The starting design was a 123-residue nanobody, modelled with its three complementarity-determining regions (CDRs) lying against the strands and neighboring loops and helices of its target, the ribonuclease P protein component of a Flavobacteriaceae bacterium.

Target: MIILPPKNNALKLRPLRGNNKIDSLFKNGLTSHSPALILKFQLDDNSLLKEFCVSVSKKKIPRAVDRNKIKRLLREIIRKNYNSIPSGKFLFIYNNNQIPTFASLCNEIEKLLNGL

Starting nanobody: QVQLVESGGGLAQAGGSLRLSCAASGRYSRAYNRAWFRQPPGKEREFVAAGIRVNGSTYYADSVKGRFTISRDNAKNTVYLQMNSLKPEDTAVYYCAARNTNDVGNPSKVTYWGQGTQVTVSS

In silico complex, binder last:
């Protein structure tokens, strides 16, 4: 039997906003990586809030339409994995020159989150 | 919630060695960077050594560089501080720290502290 998450878990997963927060996370956050992704993060044991944002390397993926597609895929996958995300702030960076499949991103996101 | 438990402290002679251990437990404990700080008698807590989980980099206070070595056993979720060529100035309570940042050495960036283990170095 699969136990469903409590109601309102989606309300706890929100966009990370603010240049200062994102810059601090990029410069000083904890780091994990997978073949195509870099995760910068800070955990917050005192909160129920999970904030995230996604980024795609402009050097690796030059076309904006491709970057926006990758961002949409990442956001969808991250939201589906909310139970595996600790409370805190998370920056997911796509850092590969190939356009990923949905399946490849799913695998890499799951690997990153399970390794926390 | 992360718990850190230090062990291996005690009395040593100047020139001797000790090895401290810090076992971590709790959900997401493996995600944090680990570090050692110490508090000498009558002084503020000060940085000793730090490790960066993602790339294995290590950093040391100038006063211990070349004498102390931080290392990690991932299977045991335990970090160590090998302390060689001990001096009376190394006398302190040694604390293990879990840090929510790759920025090294800053006590204000420590999220969890251990309870500490006493190290005493006699002349």
């Amino acid at each position: 039997m699969i136990i469903l998450p409590p109601k309102n878990n989606a309300l706890k997963l929100r966009p990370l906003r603010g240049n200062n927060k994102i810059d601090s996370l990029f410069k000083n956050g904890l780091t994990s990586h997978s073949p195509a992704l870099i995760l910068k993060f800070q955990l917050d044991d005192n909160s129920l809030l999970k904030e995230f944002c996604v980024s795609v390397s402009k050097k690796k993926i030059p076309r904006a339409v491709d970057r926006n597609k990758i961002k949409r895929l990442l956001r969808e996958i991250i939201r589906k994995n909310y139970n595996s995300i600790p409370s805190g702030k998370f920056l997911f960076i796509y850092n590969n020159n190939q356009i990923p499949t949905f399946a490849s991103l799913c695998n890499e996101i799951e690997k990153l989150l399970n390794g926390l | 919630q992360v718990q850190l438990v230090e062990s291996g402290g005690g009395l040593a002679q100047a020139g001797g060695s000790l090895r401290l251990s810090c076992a971590a437990s709790g959900r997401y404990s493996r995600a944090y960077n680990r570090a050692w700080f110490r508090q000498p008698p009558g002084k503020e807590r000060e940085f000793v050594a730090a490790g960066i989980r993602v790339n294995g980099s290590t950093y040391y206070a100038d006063s211990v560089k070349g004498r102390f070595t931080i290392s990690r056993d991932n299977a045991k979720n335990t970090v160590y501080l090998q302390m060689n060529s001990l001096k009376p100035e190394d006398t302190a309570v040694y604390y293990c720290a879990a840090r929510n940042t790759n920025d090294v050495g800053n006590p204000s960036k420590v999220t969890y502290w251990g309870q500490g283990t006493q190290v005493t170095v006699s002349s």

Residues are numbered sequentially along each chain, with no antibody scheme. In CDR1, Tyr28, Ala31 and Tyr32 rested on a hydrophobic patch formed by target Phe41, Leu43, Pro86 and Leu116. In CDR2, Arg53 and Val54 met the target strand running from Thr31 to His33. CDR3 supplied hydrogen bonds, from Asn100 to target Leu43, from Thr101 and Asn102 to the stretch around target Asn28, and from Tyr112 to target Asp45. All structures and outcomes here were computed, and none was tested by experiment.

The first step changed Ala31 to Gly, Arg99 to Ile and Asp103 to Asn, and computed binding went down sharply. Ala31 had packed against target Phe41 and Leu116, which glycine only grazed. The two CDR3 positions had little contact before or after, but nearby Thr101 and Asn102 lost hydrogen bonds to target Asn28 and Thr31. No single mutation could be blamed, and the starting sequence remained the working design.

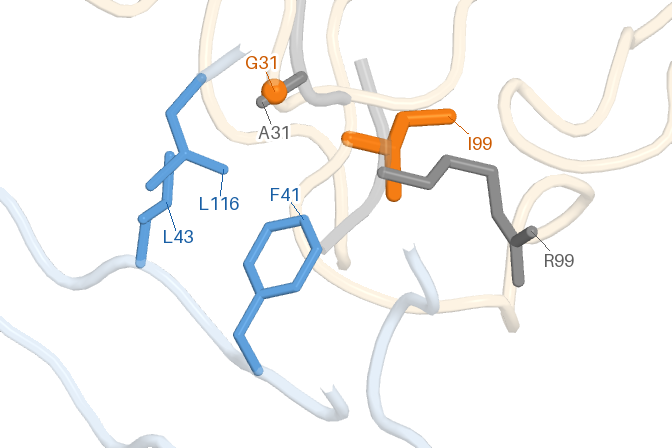
Ala31 to Gly and Arg99 to Ile, with target Phe41, Leu43 and Leu116; old side chains are gray, new ones orange and target residues blue. The close-ups each come from a single predicted structure, whose polar contacts are dashed; the text goes by what most predictions agree on, which may be fewer bonds.

Combining Ala31 to Gly, Asn55 to Asp and Asp103 to Asn was predicted to be strongly deleterious. The model could not place this variant reliably. Asn55, in CDR2, had made no stable contact and Asp103 only a marginal one, so the lost alanine packing was the only obvious cost.

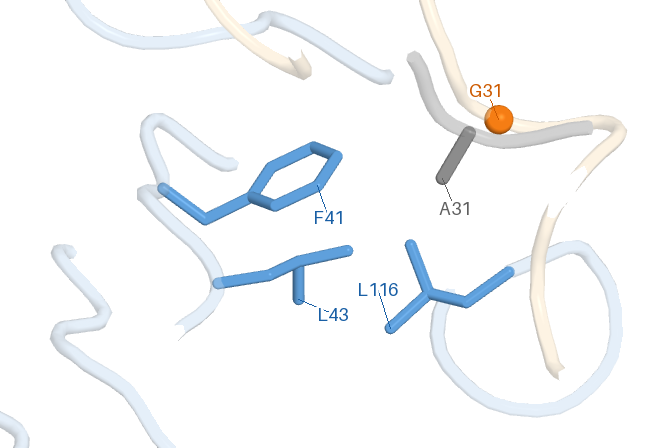
Ala31 to Gly, overlaid on the earlier pose, with target Phe41, Leu43 and Leu116.

Tyr32 to Arg, Asn102 to Ala and Lys109 to Gly gave a variant far inferior by the score. Its position on the target was uncertain. Lys109 had been uninvolved, but Tyr32 had covered target Leu43, and Asn102 had hydrogen-bonded to target Gly29 and Thr31. Arginine brings charge to a hydrophobic contact and alanine has no polar side chain, so either could have contributed.

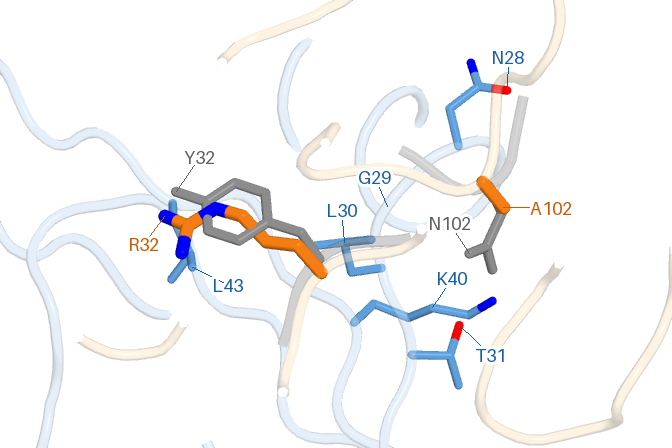
Asn102 to Ala and Tyr32 to Arg, overlaid on the earlier pose, with target Asn28, Gly29, Thr31 and Leu43.

With Asn100 to Tyr, Thr101 to Leu and Asn102 to Tyr, computed binding fell steeply. No dependable pose emerged. All three original CDR3 residues had bonded to the target's backbone, at Leu43, Asn28 and Gly29 respectively. Bulkier replacements probably could not reproduce that close polar fit.

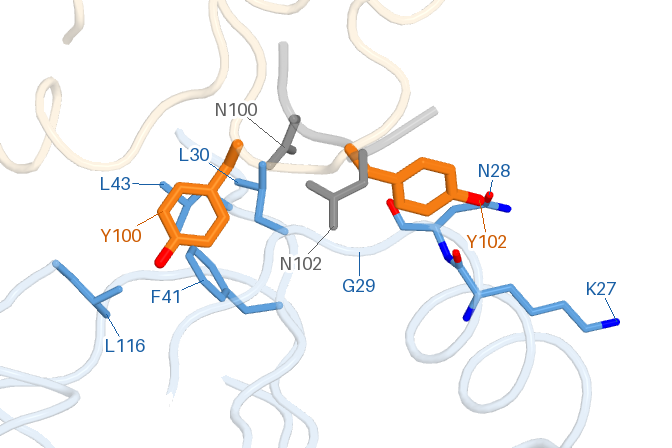
Asn102 to Tyr and Asn100 to Tyr, overlaid on the earlier pose, with target Asn28, Gly29, Leu30 and Leu43.

The next step joined Ala31 to Gly and Asp103 to Asn with Asn106 to Asp, and was predicted to be highly deleterious. The binding mode was unresolved, and Asn106 in CDR3 had had no lasting contact to lose. Because the first two mutations had so far always appeared together, their effects could not be separated.

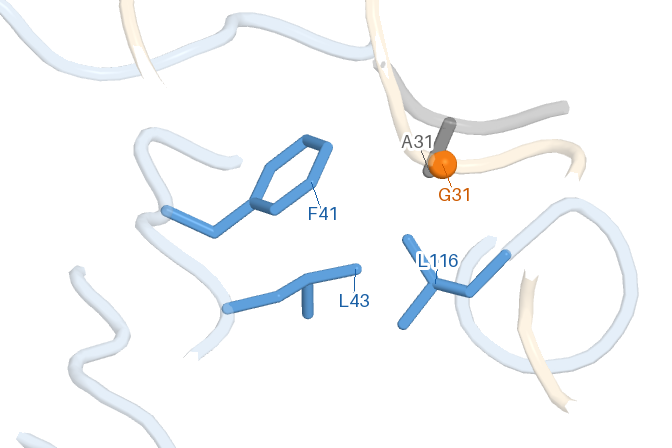
Ala31 to Gly, with target Phe41, Leu43 and Leu116.

Changing Tyr28 to Ser, Arg99 to Tyr and Asp103 to Gly left the design much inferior by the score. The Tyr28 ring had packed on target Pro86 and Leu116, whereas the short serine scarcely reached them. Position 99 still only brushed target Leu30, and Gly103 made no stable contact. Asn100 gained a hydrogen bond to target Gln42, but the missing ring plausibly mattered more.

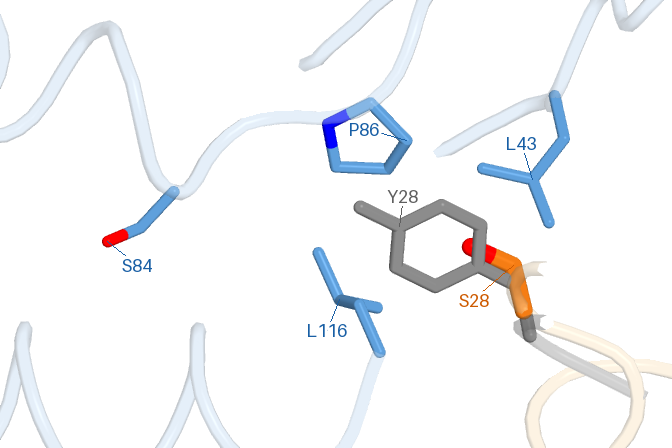
Tyr28 to Ser, with target Leu43, Ser84, Pro86 and Leu116.

Computed binding also dropped heavily after Arg27 to Ser, Tyr32 to Met and Val54 to His. The variant had no well-defined placement. Arg27 had only skimmed target Asn83, so the likelier costs were trading the ring on target Leu43 for a flexible chain, and putting a larger, polar group where valine had fitted against target Thr31 and His33.

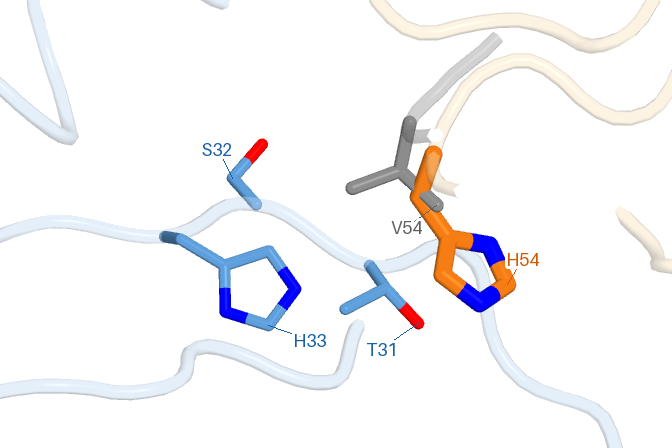
Val54 to His, with target Thr31, Ser32 and His33.

Ala31 to Trp, Val54 to Ser and Asn100 to Trp were together predicted to be very deleterious. No convincing complex formed in the model. Tryptophan may have been too large for the spaces that alanine and asparagine occupied beside target Phe41 and Leu43, while serine offered less nonpolar surface than valine.

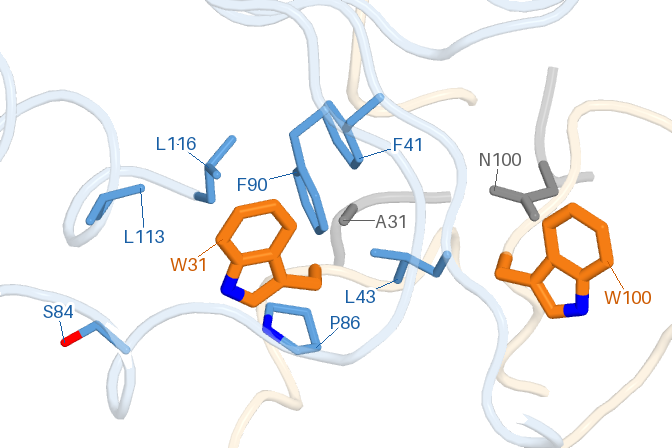
Ala31 to Trp and Asn100 to Trp, with target Phe41, Leu43, Pro86 and Leu116.

A milder set, Asn33 to Val, Asn100 to Gln and Thr101 to Asn, proved far inferior by the score as well. Its pose was unreliable. Asn33, in CDR1, had made only glancing contact with target Leu30. The CDR3 replacements stayed polar but were longer, suggesting that bonds to the target's backbone depended on reach as well as chemistry.

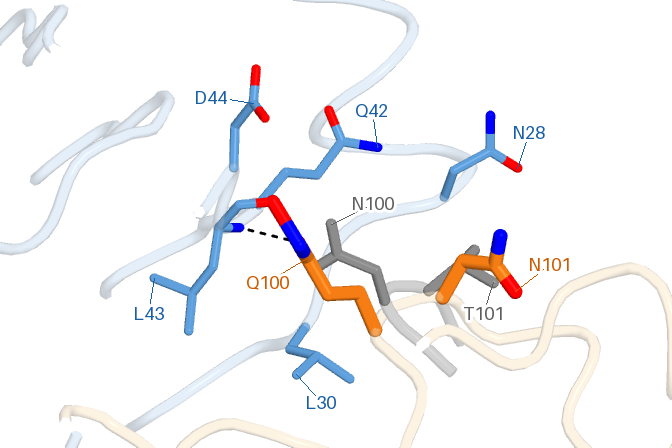
Asn100 to Gln and Thr101 to Asn, with target Asn28, Leu30, Gln42 and Leu43.

When Ala31 to Gly was paired with Asn33 to Ala, computed binding went up. Gly31 again lay only lightly on the hydrophobic patch, but Ala33 packed against target Leu30, a natural partner for a methyl group. CDR1 engaged more widely: Arg27 bonded to the backbone of target Asn83, Arg30 packed on target Leu116, and Tyr32 bonded to target Asp45. Smaller side chains may have let the loop settle closer. Thr101 and Asn102 lost the same bonds as in the first step, so those were evidently dispensable here. Both mutations entered the working design.

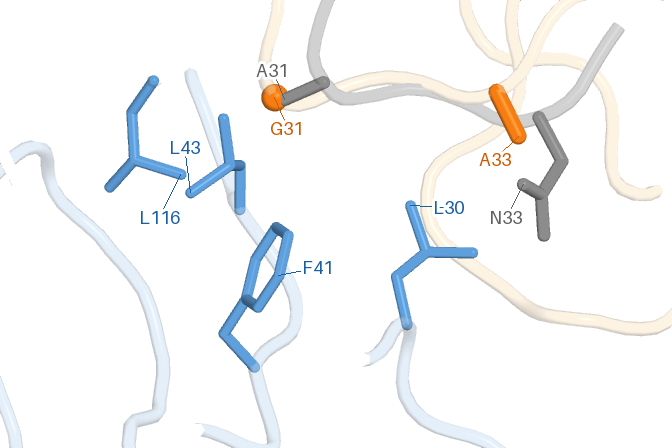
Ala31 to Gly and Asn33 to Ala, with target Leu30, Phe41, Leu43 and Leu116.

On this background, Arg53 to Phe, Asp103 to Asn and Gly105 to Lys were predicted to be beneficial. Arg53 had packed on target Leu30 and bonded to target Ser32, yet none of the new residues held a stable contact. The gains appeared elsewhere, as Ile52 packed on target Leu30 and Arg30 bonded to the backbone of target Asn114 and Leu116. Removing the arginine may have made room for Ile52, although no variant isolated that effect. All three mutations were carried forward.

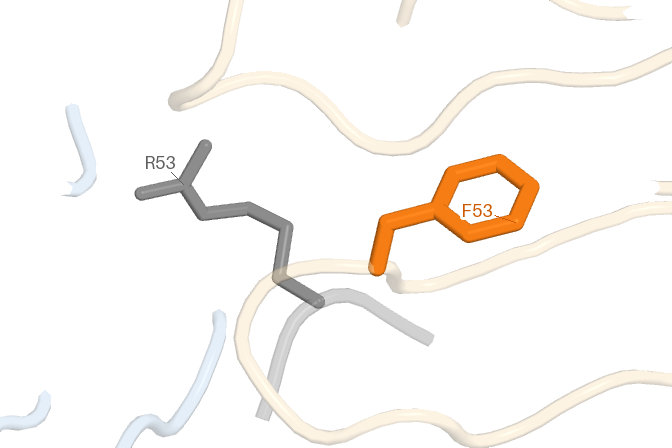
Arg53 to Phe, with the old binder overlaid on the new pose and no target residue near enough to draw.

Tyr28 to Ala, Gly31 to Ser and Arg99 to Tyr made a variant greatly inferior to the working design by the score. It could not be positioned with confidence. Arg99 had been peripheral, but alanine removed the ring from target Pro86 and Leu116, and serine added a hydroxyl beside the hydrophobic patch. Shortening Tyr28 had again accompanied a large decline.

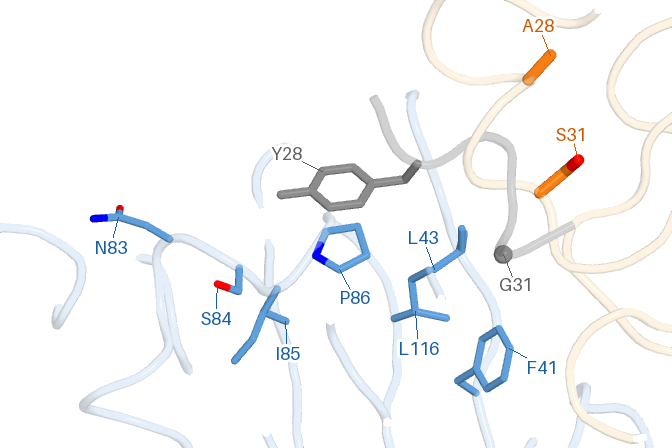
Tyr28 to Ala and Gly31 to Ser, overlaid on the earlier pose, with target Phe41, Leu43, Pro86 and Leu116.

Gly31 to Pro, Asn100 to Thr and Thr101 to Leu sent computed binding far down. The pose became uncertain. Proline restricts the backbone and may have distorted CDR1. Both Asn100 and Thr101 had packed on target Gln42, and the shorter threonine at 100 may have missed the bond to target Leu43.

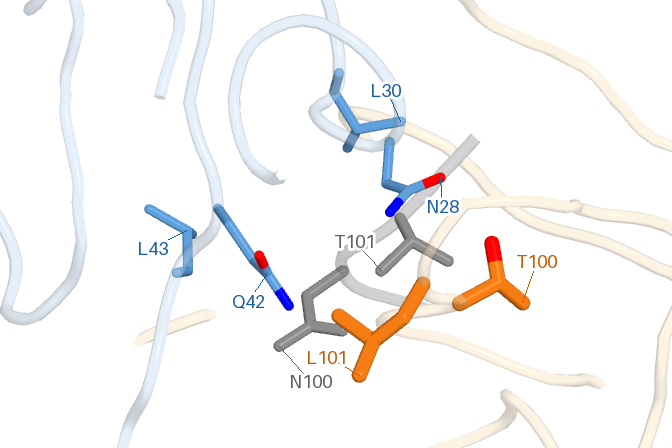
Thr101 to Leu and Asn100 to Thr, overlaid on the earlier pose, with target Asn28, Leu30, Gln42 and Leu43.

The step comprising Tyr32 to Arg, Asn100 to Leu and Thr101 to His was predicted to be severely deleterious. It yielded no trustworthy pose. Tyr32 had served both target Leu43 and Asp45, and although arginine can pair with aspartate, it lacks the ring. Leucine resembles asparagine in size but its side chain cannot hydrogen-bond, and histidine added bulk beside target Gln42.

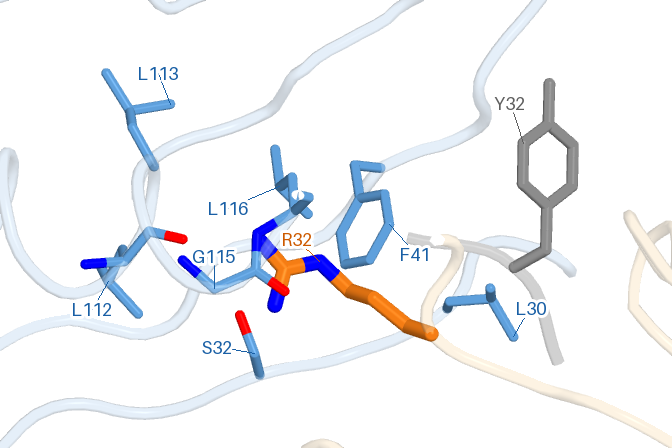
Tyr32 to Arg, overlaid on the earlier pose, with target Leu30, Ser32, Phe41 and Leu116.

Three CDR1 mutations, Tyr28 to Ser, Gly31 to Phe and Ala33 to Val, were inferior by a wide margin in the score. The model found no settled arrangement. They removed the ring from target Pro86 while enlarging the small residues facing target Phe41 and Leu30, where crowding could have outweighed any added hydrophobic contact.

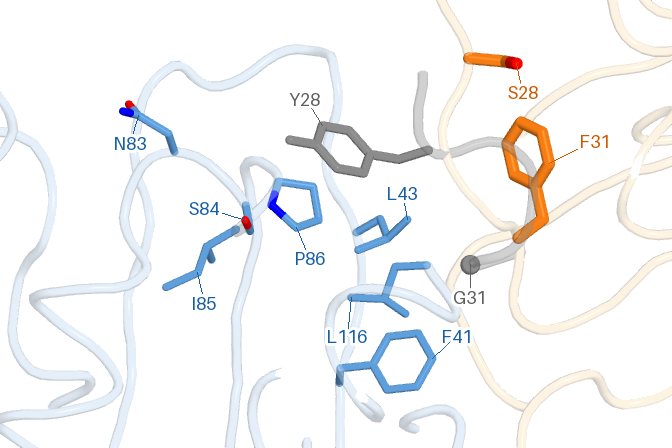
Tyr28 to Ser and Gly31 to Phe, overlaid on the earlier pose, with target Phe41, Leu43, Pro86 and Leu116.

After Arg30 to Val, Asn55 to Ser and Asn102 to Phe, computed binding went down markedly. The placement was again doubtful. In the working design these residues had bonded to the target's backbone, Arg30 at Asn114 and Leu116, Asn55 at Thr31, and Asn102 at Lys27. Valine and phenylalanine side chains cannot make such bonds, and serine may have been too short.

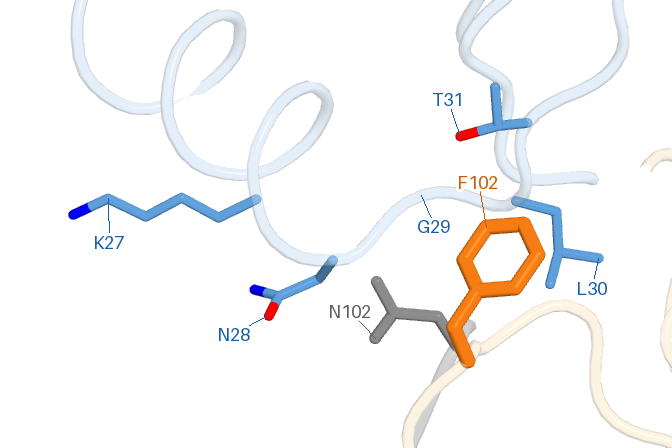
Asn102 to Phe, overlaid on the earlier pose, with target Lys27, Asn28, Gly29 and Leu30.

Arg34 to Met, Arg99 to Ile and Lys105 to Arg gave a design superior by the score. Positions 34, in CDR1, and 105, in CDR3, had no stable target contact before or after, and Ile99 grazed target Leu30 as arginine had. The contacts therefore did not explain the gain. All three mutations joined the working design.

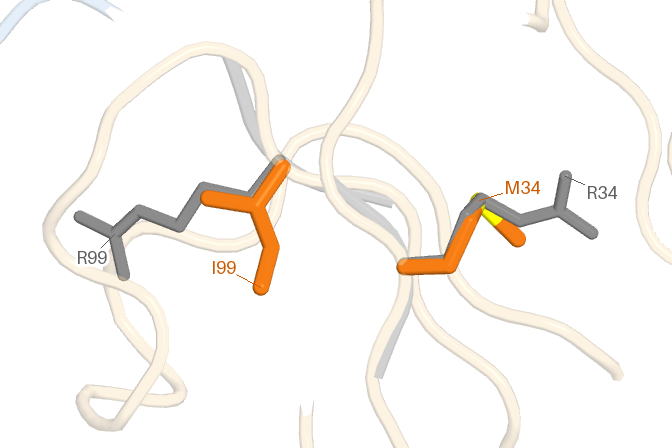
Arg99 to Ile and Arg34 to Met, with no target residue near enough to draw.

This was the best design overall, with a confidently modelled interface and predicted binding far superior to the start.

Final nanobody: QVQLVESGGGLAQAGGSLRLSCAASGRYSRGYAMAWFRQPPGKEREFVAAGIFVNGSTYYADSVKGRFTISRDNAKNTVYLQMNSLKPEDTAVYYCAAINTNNVRNPSKVTYWGQGTQVTVSS

It carried Gly31, Ala33, Met34, Phe53, Ile99, Asn103 and Arg105. These included all three mutations of the unsuccessful first step, showing how much an outcome depended on the surrounding sequence.

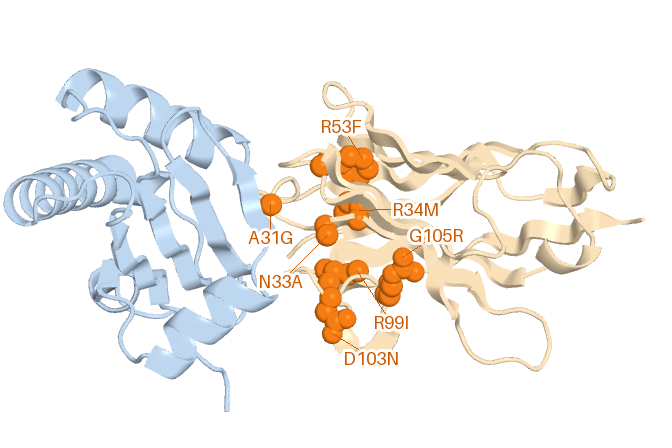
The final complex, with the target pale blue, the binder pale orange and side chains differing from the start as orange spheres.

The predictions favored a binder that covered this target's hydrophobic surface and hydrogen-bonded to the backbone around it. Aromatic rings suited binder positions 28 and 32, with Tyr28 on target Pro86 and Leu116, and Tyr32 on target Leu43 while sharing target Asp45 with Tyr112. Small residues suited 31 and 33, and the aliphatic Ile52 and Val54 covered target Leu30 and Phe41. Arg27 and Arg30 reached the backbone of target Asn83 and Asn114. The compact amides of Asn55, Asn100 and Asn102 matched the backbone of target Thr31, Leu43 and Lys27, with Thr101 against target Gln42.

The predictions argued against shortening Tyr28, replacing Tyr32 or Val54, adding bulk at 31, and altering Asn100, Thr101 or Asn102. Since every step combined mutations, these were patterns rather than isolated effects. Computed binding improved when those anchors were kept and the residues around them were adjusted.